# Mutations in an antibody Fv modelled against SirA

A phenylalanine on a target helix stood out at this site, ringed in the starting model by side chains from both antibody chains. It belongs to SirA, the sporulation inhibitor of replication protein from a Mollicutes bacterium.

Target sequence: MRVYYVFVVNDFFASFYNSKPSSLYKIFEQIYNLNKNDIVLGYRIFEQIAIPFNKTNVNEYIYNRHCMELSYSRNVNVHTIKNLYFDEISKLTVYNSHIKIKTNINYPTFIDSLRNFEKNIFVCDFINKDYFWLDKIKKETLV

Starting Fv: VH: QVQLKESGPGILQPSQTLSLTCSFSGFSLTDPVILISWIRQPSGKGLEWLAHINLEVGEYYNPSLKSRLKISKDTSNNQVFLKITSVDTADTATYYCVQQVFNYWGQGTSVTVSS VL: DIVLTQSPGSLAVSLGQRATISCRASESLQQGTRNYLHWYQQKPGQPPKLLIYRASNRASGIPDRFSGSGSRTDFTLTINPVEADDVATYYCQQMRTVPVTFGAGTKLEIK

Backbone model:
Amino acid sequence: MRVYYVFVVNDFFASFYNSKPSSLYKIFEQIYNLNKNDIVLGYRIFEQIAIPFNKTNVNEYIYNRHCMELSYSRNVNVHTIKNLYFDEISKLTVYNSHIKIKTNINYPTFIDSLRNFEKNIFVCDFINKDYFWLDKIKKETLV
Amino acid sequence: QVQLKESGPGILQPSQTLSLTCSFSGFSLTDPVILISWIRQPSGKGLEWLAHINLEVGEYYNPSLKSRLKISKDTSNNQVFLKITSVDTADTATYYCVQQVFNYWGQGTSVTVSS
Amino acid sequence: DIVLTQSPGSLAVSLGQRATISCRASESLQQGTRNYLHWYQQKPGQPPKLLIYRASNRASGIPDRFSGSGSRTDFTLTINPVEADDVATYYCQQMRTVPVTFGAGTKLEIK
């Protein structure tokens, strides 16, 4: 089971970290690992780098791409794909600061769905220490 | 707690290389978060951004000055450096180092290029 | 490069009145719901001091009489009421893209 965290990075910091995604990952990883006593400072750092999601726009975008698929369901900010033919069980939750994707496969359908939503999408798997810019991952790799 | 202090030559002559040092402290998170910028201001005039550096990776320069600028760092001593080659009187200004993520400014160092 | 045009270049306001300073950008400073335009106050012999970040957010320790508004290309700093301590030059700055650029400044004086 993998958990992906999805962020939109503002243009200024995206241009700075575009060639060094490992540095950006370290920042997000440190924020992820902060204890409750440091959460205010972590939010201040995060706020400088990331752009909040418009939850309504994101939820509608995901719904419109998947609403005709039998494997898809939605409950408010939570989107689910259960596709037993391709052995995918994925749950996408939209928060203001990030999108969270829990999945049983390496590159779930929802990651590909987000490719055209916004530029500067940065994806982190903090457990496996994996990270990438979404626009830098080829579609062939996701399939 | 967060402190930045600029140091430089005060006075230099045309064609010389201006070397500036920014010494800083109070950044307790990570090197990837630290973004140090150089900004200058001629007396009685506006502000001009010159360059910035991330203390781990990455240098960016004002394109109008890029051929004359070099920003570098010494992470062991918490210092960032700026060099400006082939100075002339137009480079006379107060030079500031700035931690941009949290918007902390040094007091500035005055540089005069005398003819 | 994004050019920032401030107006007026100078402004004289009576104590207790409203001061309004404009900043216009040559390109939109908006990304998502955020506008990457900042306002600074600078007094002689001092570094610039951040007043407003991302168009409308007061920096820590900045009194309520300072406010920012606007979006995309048109932004306003409002000082209401003006106090004697507000005599300074005010700069807008954009940080949407590199190179970072500033407006030319607006000098505020008391009548």

Structures and outcomes alike were computed rather than measured, each outcome reflecting a model's assessment of the interface. H: and L: mark the binder's heavy and light chains, and target residues have no prefix. Numbering runs sequentially along each chain. Each design was made from, and compared with, the best so far, called the incumbent.

## H:E56Y

H:E56Y was of interest because it was predicted to impair binding. In CDR-H2, the glutamate had formed a salt bridge with K26, whereas the tyrosine rested against S23. Nonpolar contacts also shifted elsewhere, so the lost charge pair may have been only part of the cost. The starting design remained the incumbent.

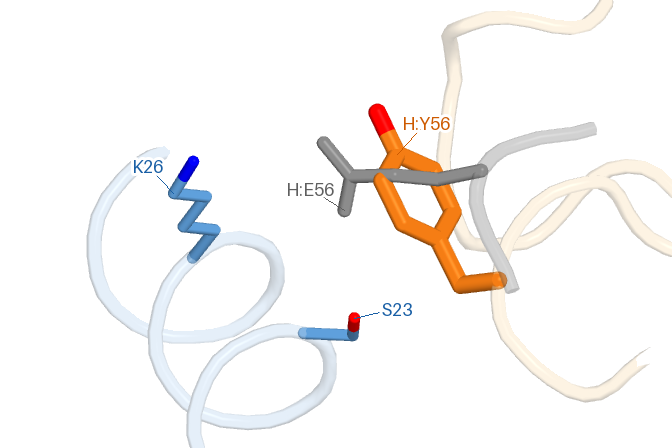
H:E56Y beside S23 and K26, with the old side chain gray, the new one orange and target residues blue. In every panel, a dashed line is a polar contact in that particular model; only those that persist from model to model count as bonds in the text.

## H:L35V

Predicted binding under H:L35V was impaired. The CDR-H1 leucine had touched both F12 and F16, but valine reached only F16. A new contact between H:V57 and F16 apparently did not make up for the shorter side chain, and the leucine was kept.

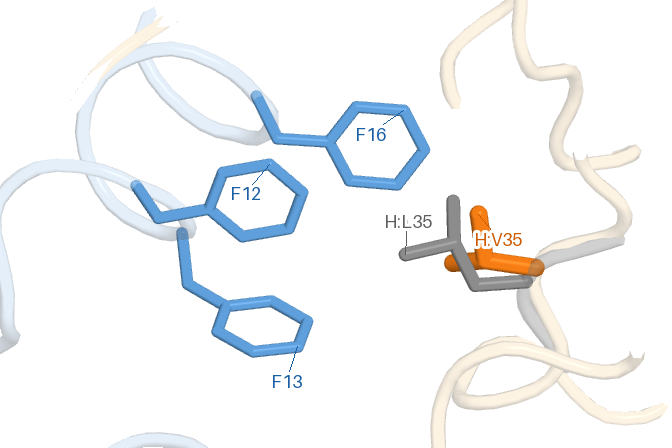
H:L35V with target residues F12, F13 and F16.

## H:V101A

With H:V101A, the binder's modelled hold on the target loosened greatly. This CDR-H3 valine had sat against F13 and Q48. Trimming it to a methyl group probably removed important packing, though the variant could not be placed reliably enough to read its contacts. The mutation was dropped.

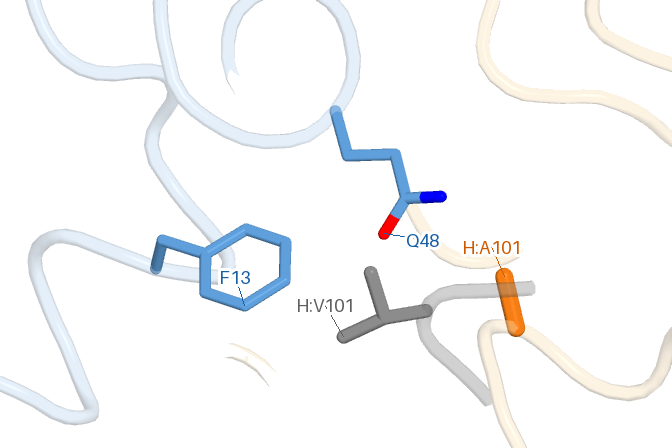
H:V101A with target residues F13 and Q48.

## L:Y36N

L:Y36N was notable because it severely weakened predicted binding. The CDR-L1 tyrosine had lain against N10, while asparagine made no consistent contact with the target. The small amide presumably lacked the ring's reach and broad packing surface. The tyrosine stayed.

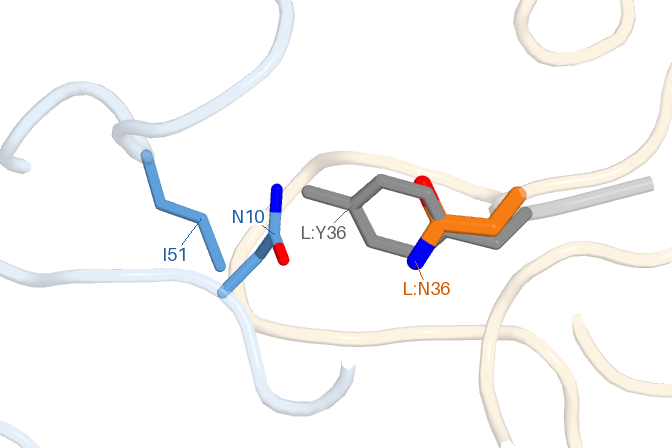
L:Y36N near N10 and I51 of the target.

## L:G32L

Computed binding under L:G32L was improved. The CDR-L1 glycine had only grazed I51. Leucine nestled against V8, I51 and E118, and nearby L:R34 also gained contact with I51. Covering the nonpolar V8 and I51 from a position that had no side chain likely explained the gain. This design became the incumbent.

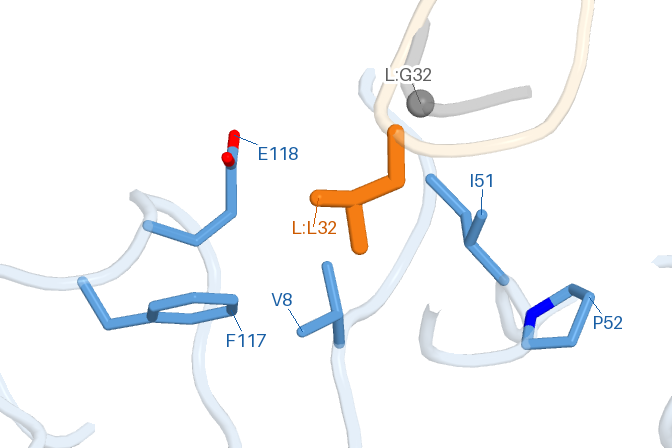
L:G32L among target residues V8, I51, P52, F117 and E118.

## H:V101L

With H:V101L, the predicted hold on the target was essentially unchanged. Leucine met F13 and Q48 just as valine had. Taken with the alanine result, this suggested that the position needed some nonpolar bulk and that valine already supplied enough. Valine was retained.

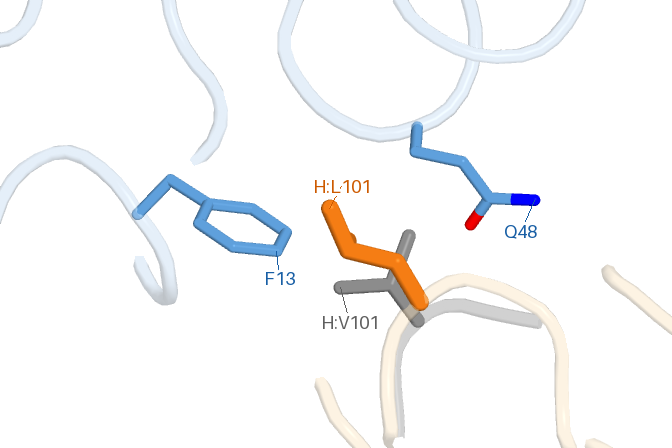
H:V101L with target residues F13 and Q48.

## L:M95I

L:M95I merited a look because it hardly moved predicted binding. Both side chains contacted F12 from CDR-L3, so one nonpolar residue seemed able to stand in for the other. Elsewhere, L:V100 lost touch with F12 and H:V33 reached I49. The incumbent stood.

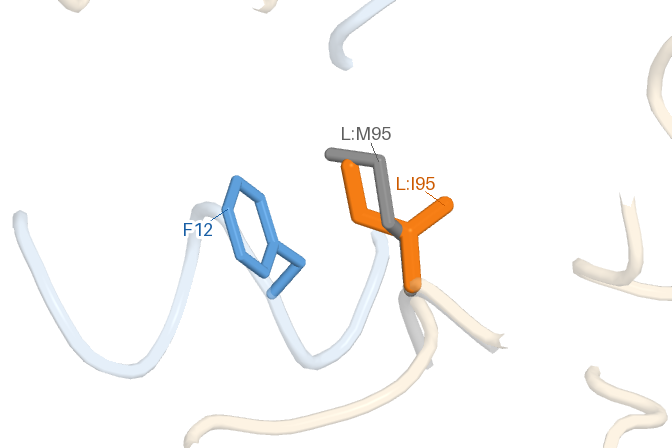
L:M95I beside the target's F12.

## H:N54M

Binding under H:N54M was predicted to improve. The CDR-H2 asparagine had scarcely reached Y17, whereas methionine lay against F13, F16 and Y17. A flexible, sulfur-containing side chain plausibly suited this aromatic cluster better than a polar amide.

The gain came even though H:P32 lost its backbone hydrogen bond to Y17 and its packing against I27. The salt bridge from H:E56 to K26 also disappeared, and so seemed dispensable in this setting. H:N54M joined L:G32L in the incumbent.

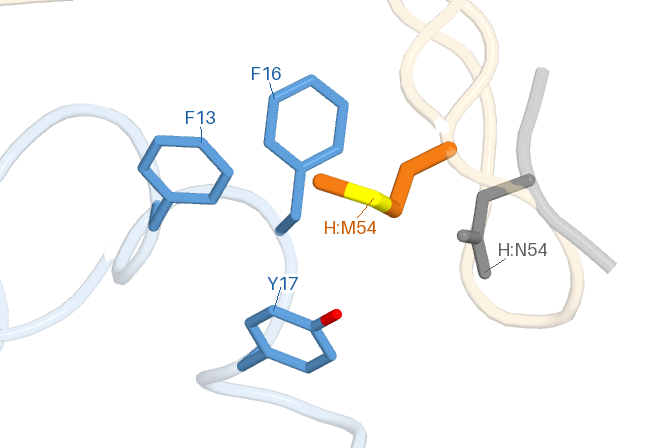
H:N54M with target residues F13, F16 and Y17.

## L:R96Y

With L:R96Y, the computed hold on SirA loosened sharply. The CDR-L3 arginine had formed a salt bridge with D11. Tyrosine kept the backbone-to-backbone hydrogen bond with F12 and added a hydrogen bond to K119, but could not replace the charge. L:Q31 also lost its packing and hydrogen bond with the D11 side chain. Depriving that aspartate of its partners was the likely cost, and the arginine stayed.

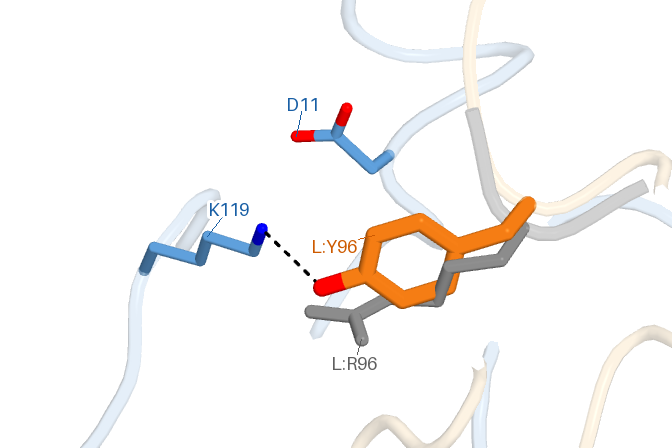
L:R96Y near D11 and K119 of the target.

## L:Q31Y

L:Q31Y deserved attention because it greatly impaired predicted binding. The CDR-L1 glutamine had fitted against N10, D11 and I51, hydrogen bonding to both the backbone and side chain of D11. No reliable arrangement emerged for the variant, but a bulky ring probably could not reproduce that close polar fit. The mutation was discarded.

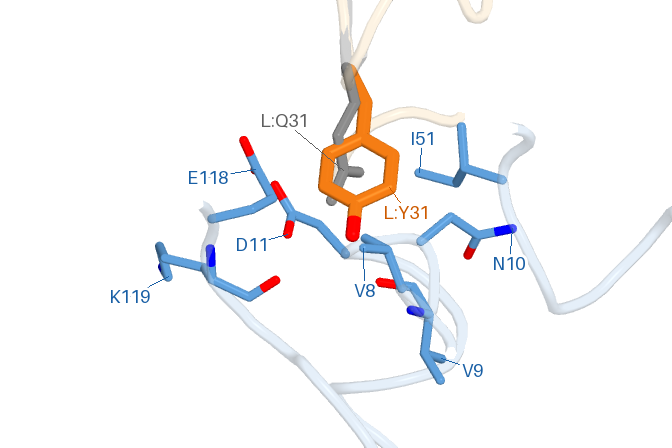
L:Q31Y laid onto the earlier design's pose, among target residues including N10, D11 and I51.

## H:V57I

Modelled binding under H:V57I was preserved. At this CDR-H2 position, valine and isoleucine both leaned on F16 and Y17, and the extra carbon found no new partner. H:P32 regained contact with I27, while H:V33 lost I45. The incumbent kept its valine.

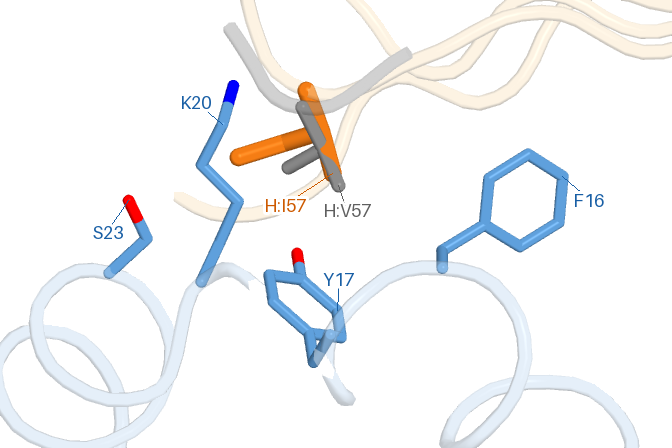
H:V57I with target residues F16, Y17, K20 and S23.

## L:M95K

With L:M95K, the expected hold on the target stayed about the same. In this incumbent the methionine touched F13 as well as F12, and lysine kept only F12. L:Q31 gained a hydrogen bond to the V9 backbone. Lysine's hydrocarbon stem may have served against the F12 ring much as methionine and isoleucine had. The mutation was not adopted.

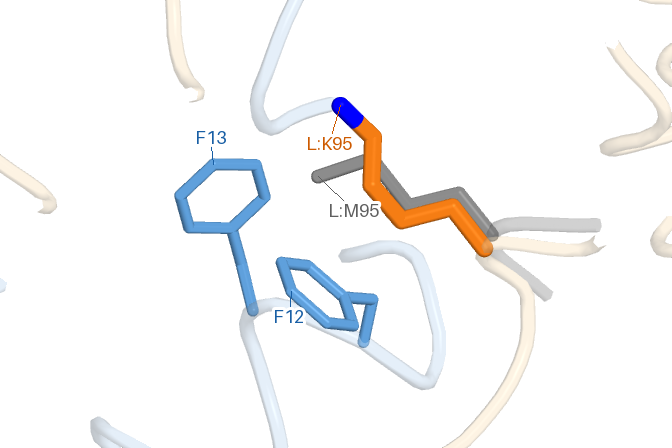
L:M95K beside the target's F12 and F13.

## L:T33S

L:T33S was informative because it left predicted binding about level. The CDR-L1 threonine had hydrogen bonded to the P52 backbone and touched N54, while serine only brushed P52. Either those contacts contributed little, or new packing between L:R96 and D11 offset their loss. Threonine was retained.

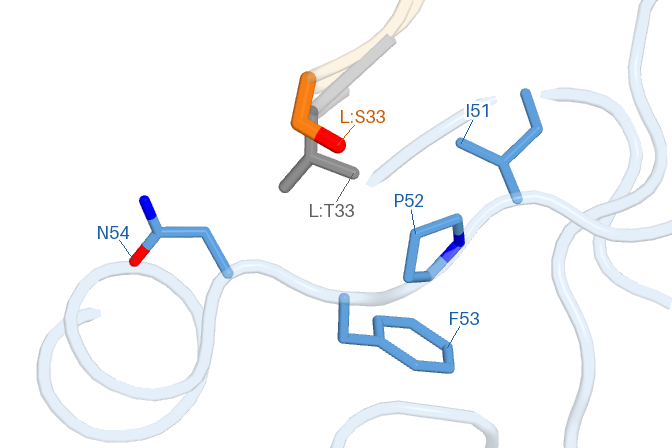
L:T33S alongside target residues I51, P52, F53 and N54.

## L:R54Y

Predicted binding under L:R54Y was maintained. The salt bridge between this CDR-L2 arginine and E47 gave way to a tyrosine that lay against E47 and hydrogen bonded to its backbone. L:L32 and L:T33 gained contact with F53, while L:R34 lost its hydrogen bond to the A50 backbone. The exchanges appeared to balance, and the incumbent stood.

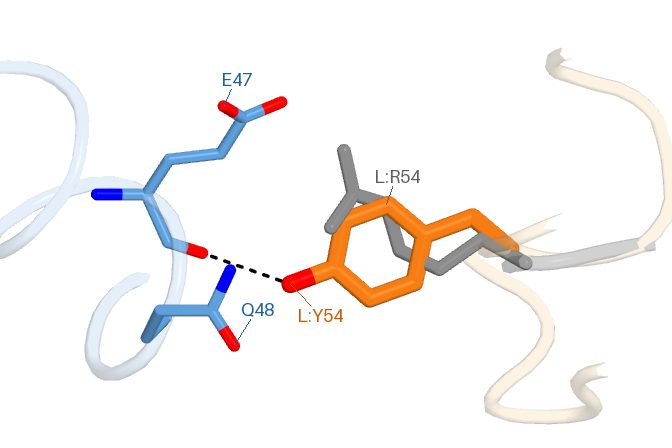
L:R54Y near E47 and Q48 of the target.

## H:P32L

With H:P32L, the modelled hold on the target tightened. The CDR-H1 proline had made only glancing contact with I27 and Q30. Leucine settled against Q30 and I45, and nearby H:L29 gained contact with L34 and L41. The longer side chain probably covered this largely nonpolar surface better, and removing proline's backbone constraint may have helped the loop adjust. The mutation was carried forward.

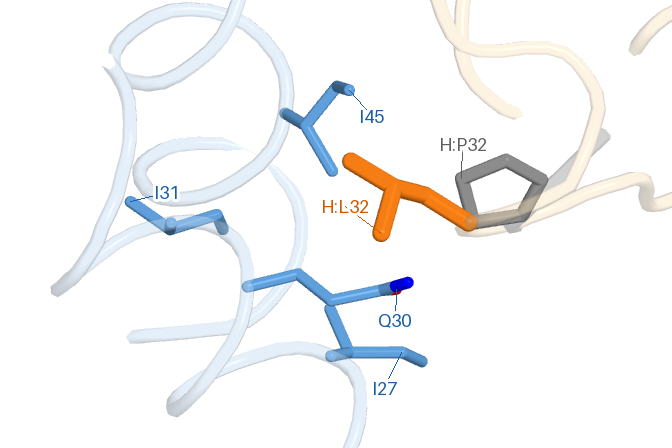
H:P32L among target residues I27, Q30, I31 and I45.

## L:G32L+H:N54M+H:P32L

The best design overall combined these three mutations. Its predicted binding was far better than that of the starting Fv, and its interface was modelled with confidence.

Final Fv: VH: QVQLKESGPGILQPSQTLSLTCSFSGFSLTDLVILISWIRQPSGKGLEWLAHIMLEVGEYYNPSLKSRLKISKDTSNNQVFLKITSVDTADTATYYCVQQVFNYWGQGTSVTVSS VL: DIVLTQSPGSLAVSLGQRATISCRASESLQQLTRNYLHWYQQKPGQPPKLLIYRASNRASGIPDRFSGSGSRTDFTLTINPVEADDVATYYCQQMRTVPVTFGAGTKLEIK

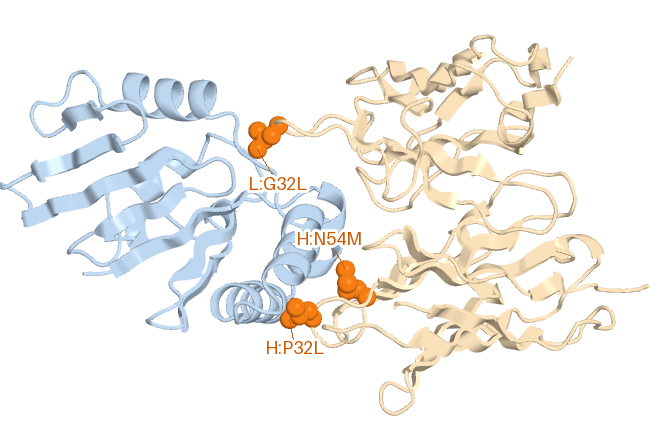
The whole final complex, with SirA pale blue, the binder pale orange and the side chains of L:G32L+H:N54M+H:P32L as orange spheres.

## What the predictions favored against SirA

The predictions favored nonpolar side chains with enough reach to cover the aromatic patch of F12, F13, F16 and Y17. That meant leucine at H:35, methionine at H:54, and valine or leucine at H:101. They also favored leucine at two positions that had made little contact in the preceding incumbents: L:32, facing V8 and I51, and H:32, facing Q30 and I45.

Around N10 and D11, the preferred residues were a hydrogen-bonding glutamine at L:31, a positively charged arginine at L:96 and a tyrosine ring at L:36. Positions H:57, L:33, L:54 and L:95 tolerated the replacements tried, without clear benefit.

The predictions argued against shrinking H:L35, H:V101 or L:Y36, and against putting tyrosine in place of L:Q31, L:R96 or H:E56. Overall, they favored keeping the polar partners of D11 intact while adding hydrophobic packing where a loop lay close to the target but hardly engaged it.